Designing a minibinder against a Pseudomonas RelE/ParE family toxin

The target is a type II toxin-antitoxin system toxin of the RelE/ParE family from Pseudomonas, or possibly one domain of it: MRTIALTEKARSDLLSIHEYYVANAGPKVAAGIILHLLEKLDPLTIFSSMGRPALRPGVRELVFVRYPFLALYRINDQEIQVIRIRHQRNA

The starting design is an 88-residue minibinder: MDNKKLKKVLDELIDEGSGSAKEARKILEKVLKNIDSLKIKKKDKNKIKGIIAIGVAEAILKNRDGKSIKESFEKAKKEIEEAWDELQ

Folding the sequences together gives this model.
Amino acid sequence: MRTIALTEKARSDLLSIHEYYVANAGPKVAAGIILHLLEKLDPLTIFSSMGRPALRPGVRELVFVRYPFLALYRINDQEIQVIRIRHQRNA
Amino acid sequence: MDNKKLKKVLDELIDEGSGSAKEARKILEKVLKNIDSLKIKKKDKNKIKGIIAIGVAEAILKNRDGKSIKESFEKAKKEIEEAWDELQ
């Protein structure tokens, strides 16, 4: 069973998402979205291939249902390394 | 003033976060409210809130794996301290 690891770029992406939703929906909604997105990564710890192949070799993407984002990730022996969390239109 | 108050809020997060993942959402709400009372720019409040939200979310994920959540909160504290230094 692998663990979720966020790169510094992925953390920066989440901060940008938080900033956007603070401005557009307020701080409580923004915090809830961050919690939601990270909770939706949890199945990757068991079903690491449930995302689809991304354009870059060795990278997969998990598309979030409720919000227009996707996670780019790699699968390592011990962890699911989340590289980016991007808006679907502007990866 | 704000440095002492910020450190107190962050120490409370670490102390309370040693509990359980289900408490982590409640702790987030309390900490966000305490950050609103700081005498700093709204932009800076929002940045700190984001760092804390990410730290809480990571702690919830690690607690589901049975690992200590303290490491995630210490990382969030370090990020907030770095953000604070940049405000100076």

The site spans two helical stretches of the target, R11 to V22 and P27 to T45, along with its N-terminal residues, M1 to L6. The binder faces it mainly with helix 3, flanked by helices 2 and 4. All structures and effects on binding described here are computed, and none has been tested by experiment. Each trial mutates the parent, meaning the best design so far.

Trial 1. After R25V+L28I in helix 2, the binder is predicted to lose affinity relative to the parent. Both original residues lie against target L35, and R25 also forms a salt bridge with target E39. Neither replacement keeps a steady contact, perhaps because these beta-branched side chains lack the reach. Binder R64 picks up a salt bridge with E39, apparently too little to compensate.

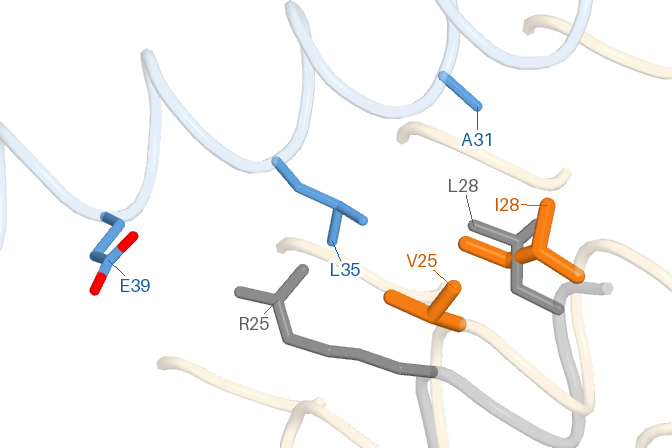
R25V+L28I near target A31, L35 and E39, with old side chains in gray, new ones in orange and target residues in blue. The close-ups each come from a single predicted structure, whose polar contacts are dashed; the description keeps to bonds found in a majority of the models.

Trial 2. The binder is changed by N46T+D65Q, both in helix 3. What follows for predicted binding is a large enhancement. N46 touches only target V22, whereas T46 adds E19 and a backbone hydrogen bond to H18. D65 has no steady contact, but the longer, neutral Q65 rests on target T3 and T45 and hydrogen-bonds to the backbone of I4. Binder I54 also gains contact with target I34. Either mutation or both could account for the gain, and this design becomes the parent.

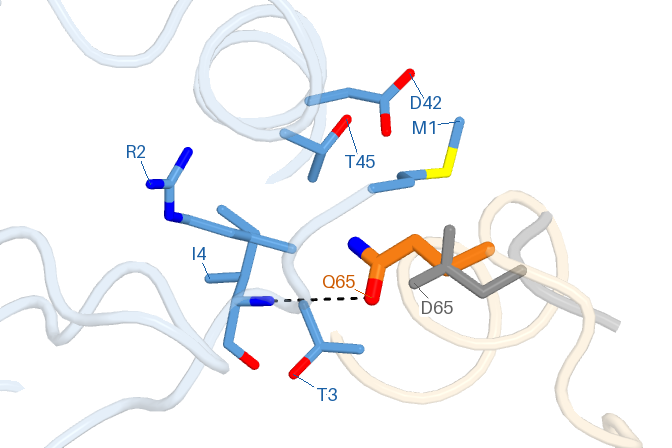
D65Q with target M1 to I4, D42 and T45.

Trial 3. Consider I54V+Q65P in helix 3. Relative to the parent, the computed affinity is sharply lowered. Valine, one carbon smaller than isoleucine, keeps target L14 and L15 but lets go of I34. P65 loses all the contacts of the glutamine, and proline, lacking a backbone NH, may also disturb the helix. The two effects cannot be separated here.

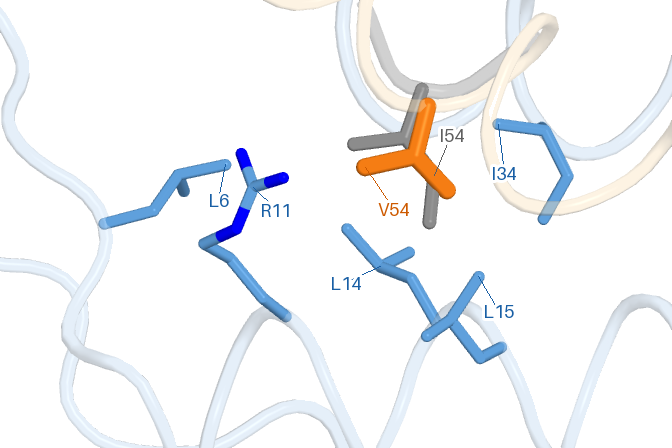
I54V with target L6, R11, L14, L15 and I34.

Trial 4. After I60S in helix 3, the models show a loss in affinity. I60 only grazes target L35, and serine has no steady contact at all. Binder I54 also loses target I34. So faint a direct contact suggests that the isoleucine matters more as hydrophobic support for its neighbors.

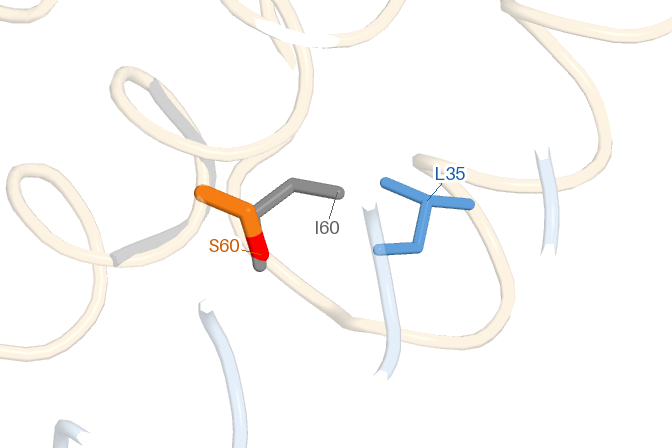
I60S beside target L35.

Trial 5. The mutation is A53R, in helix 3, and the predicted result is impaired binding. Alanine sits against target A31 and I34. Arginine keeps A31 and gains a hydrogen bond to H18 but gives up I34, while binder L28 and I54 lose L35 and I34, respectively. A long, charged side chain seems to cost more in hydrophobic packing than its hydrogen bond returns.

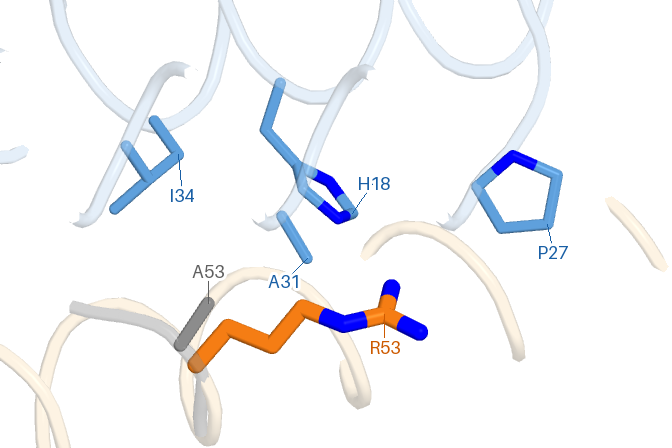
A53R with target H18, P27, A31 and I34.

Trial 6. Consider A57Y, in the middle of helix 3. The modeled affinity falls far below that of the parent. Tyrosine touches the same target residues as alanine, L35 and L38, yet binder A53, I54 and L61 lose A31, I34 and D42, respectively. The ring probably acts as a wedge, holding the rest of the helix away from the target.

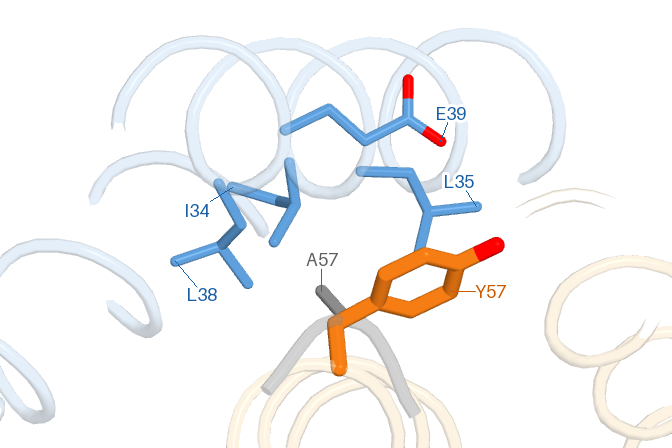
A57Y with target I34, L35, L38 and E39.

Trial 7. After A53E+R64E in helix 3, the binder is expected to show a large loss in affinity. Like arginine, glutamate at 53 hydrogen-bonds to target H18 and gives up I34, and binder L28 and I54 shed the same contacts as before. E64 loses the arginine's contact with target D42, plausibly because two acidic groups repel. Both mutations may contribute.

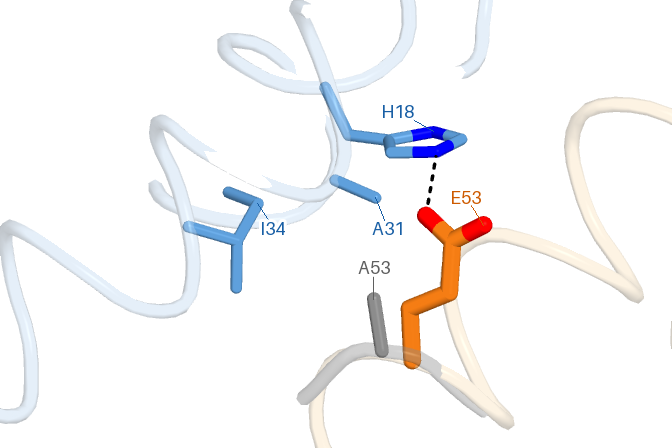
A53E with target H18, A31 and I34.

Trial 8. The binder is changed by Q65R, and its predicted binding is impaired. Arginine touches only target M1, abandoning T3, T45 and the hydrogen bond to the I4 backbone. Binder I51 and I54 also lose L15 and I34, respectively. This single mutation suggests that glutamine's length and neutral amide suit the edge of the target's strand.

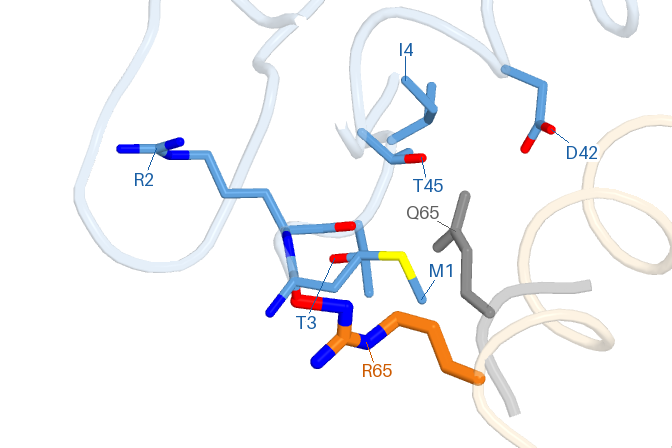
Q65R with target M1 to I4, D42 and T45.

Trial 9. Consider K49Q in helix 3. Relative to the parent, the predicted affinity is raised. Lysine and glutamine both merely brush target H18 and P27, and binder I51 loses its contact with L15, so the contacts do not explain the gain. Removing a positive charge at the rim may help. K49Q is carried forward, joining N46T+D65Q in the new parent.

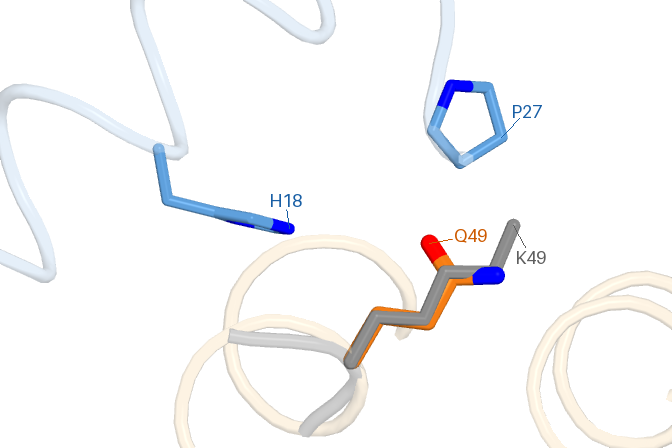
K49Q beside target H18 and P27.

Trial 10. After Q49H, the computed affinity drops below that of the new parent. Histidine makes fuller contact with target H18 and P27 than glutamine does, including a hydrogen bond to H18. However, binder I54 loses target I34, and K75 in helix 4 comes near the like charge of target R11. Closer contact at the rim may come at the expense of the center.

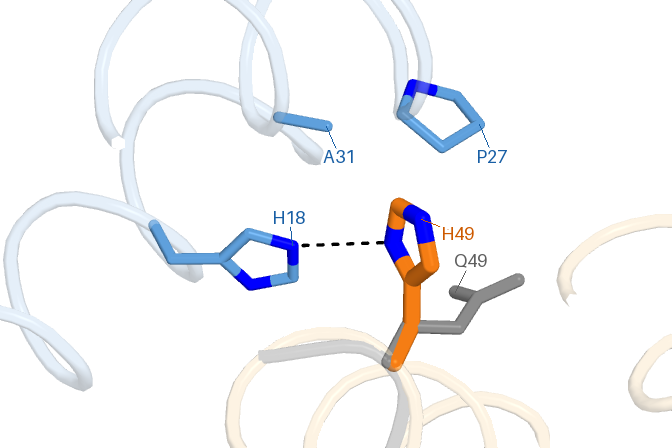
Q49H with target H18, P27 and A31.

Trial 11. The same position is changed by Q49Y. What follows in the models is weaker binding. Tyrosine lies against target H18, P27 and A31, and new polar contacts appear elsewhere, but binder A53 and I54 both lose target I34. With both rings tried at 49, the likely problem is rigid bulk that unsettles the nearby packing.

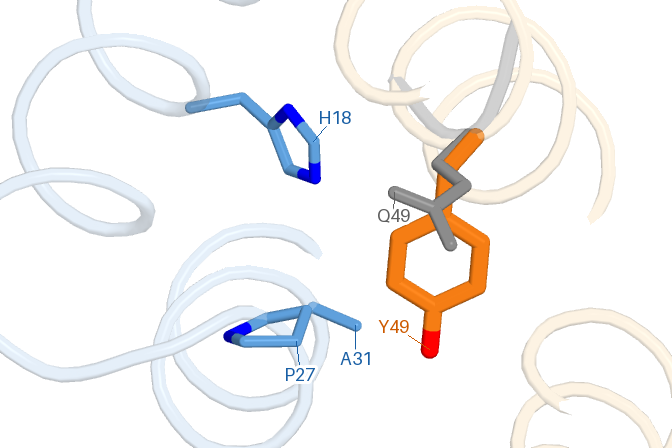
Q49Y with target H18, P27 and A31.

Trial 12. Consider L28N+A57G, in helices 2 and 3. The expected affinity is lowered. The polar N28 barely reaches target L35, on which leucine rests. Without the methyl group that meets target I34, L35 and L38, G57 only skims the two leucines, and glycine may also loosen the helix. Both mutations remove hydrophobic contact, so neither can be singled out.

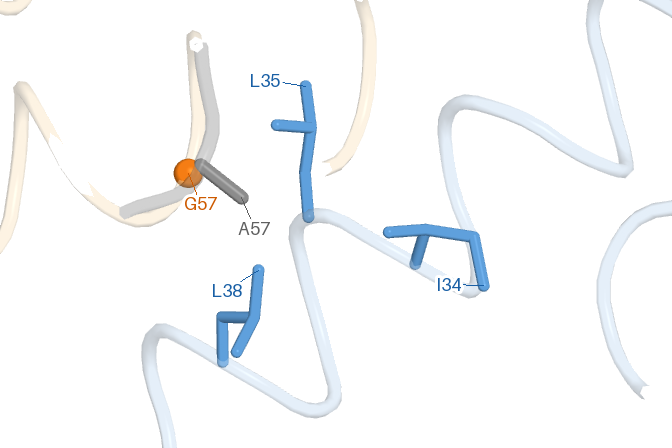
A57G with target I34, L35 and L38.

Trial 13. After A53E+E58R in helix 3, the binder shows a large predicted loss in affinity. E53 again trades target I34 for H18. E58 forms a salt bridge with target R11, whereas R58 puts a positive charge beside it, while keeping L6 and gaining a hydrogen bond to the I4 backbone. The binder shifts on the target, and its L28, A57 and L61 lose L35, L38 and I4, respectively. Repulsion at 58 and crowding at 53 are both plausible causes.

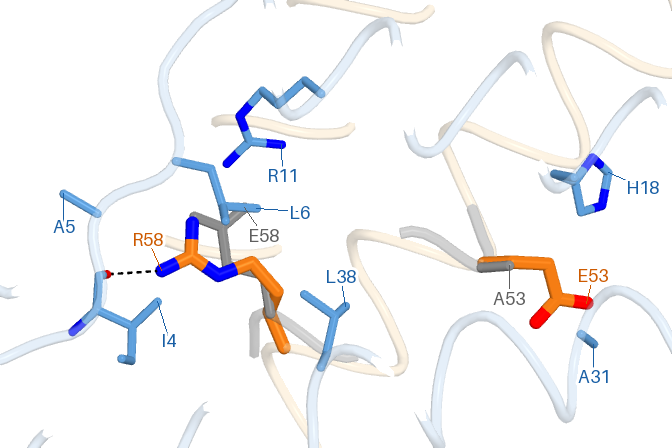
A53E+E58R with target I4, L6, R11, H18, A31 and L38.

Trial 14. The binder is changed by E29D in helix 2, with essentially no net effect on predicted binding. Both acidic side chains lie against target K28, so the shorter one appears to serve equally well. The parent is kept.

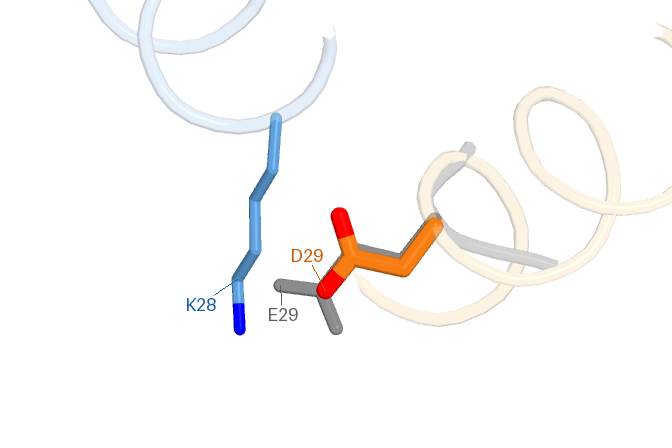
E29D beside target K28.

Trial 15. Consider D36E, also in helix 2. The computed affinity is neither appreciably raised nor lowered. Aspartate and glutamate have the same charge, and both only graze target P27. The parent again stays.

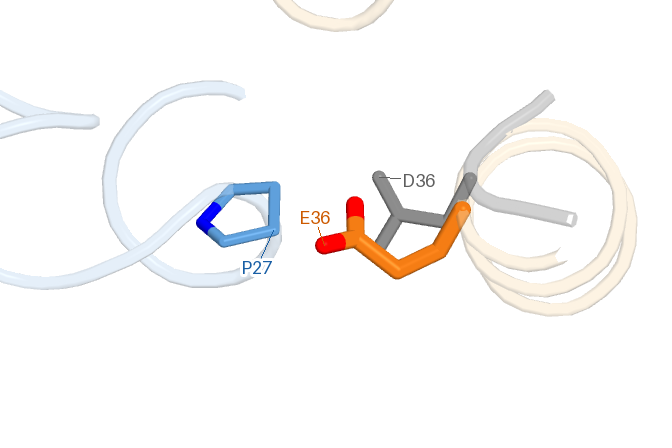
D36E beside target P27.

Trial 16. After L32A+D36E in helix 2, the models give a loss in affinity relative to the parent. The light contacts of L32 with target P27 and A31 disappear, as does that of position 36 with P27. Since D36E alone makes little difference, L32A is the likelier cause, perhaps because leucine helps seat its helix.

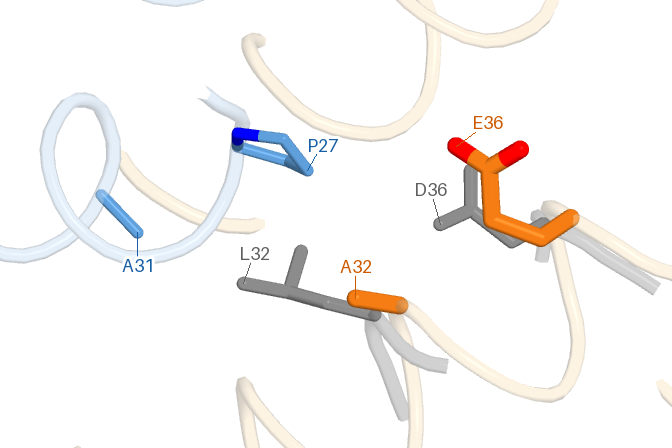
L32A+D36E with target P27 and A31.

The best design overall comes from trial 9 and carries N46T+K49Q+D65Q. It is predicted to bind far better than the starting design, with a confidently modeled interface.

Its sequence is: MDNKKLKKVLDELIDEGSGSAKEARKILEKVLKNIDSLKIKKKDKTKIQGIIAIGVAEAILKNRQGKSIKESFEKAKKEIEEAWDELQ

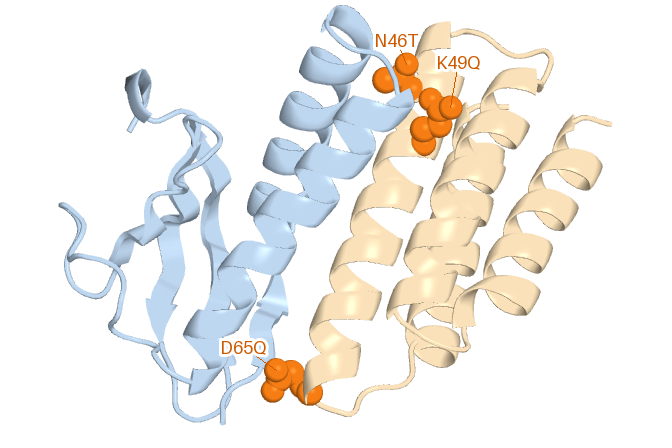
The final complex, with the target in pale blue, the binder in pale orange and side chains that differ from the start as orange spheres.

The predictions favor a binder whose helix 3 fits closely against the target's hydrophobic patch of L14, L15, A31, I34, L35 and L38. Alanines at binder positions 53 and 57 allow that approach, with I54 filling in beside them, L61 reaching target I4 and D42, and L28 covering L35. Many of the designs predicted to be weaker lose the contact between binder I54 and target I34. The large hydrophobic L32 and I60 also seem worth keeping, despite their faint contacts.

Around this center, the models favor binder E58 paired with target R11, R64 beside D42, and R25 retained. Neutral polar side chains suit the edges: T46 against target E19 and V22, Q49 near H18 and P27, and Q65 against T3 and T45. Either acidic residue serves at 29 or 36. The predictions argue against bulk at 53 and 57, rings at 49, arginine or proline at 65, charge reversals at 58 and 64, and new polar contacts bought at the cost of the central hydrophobic packing.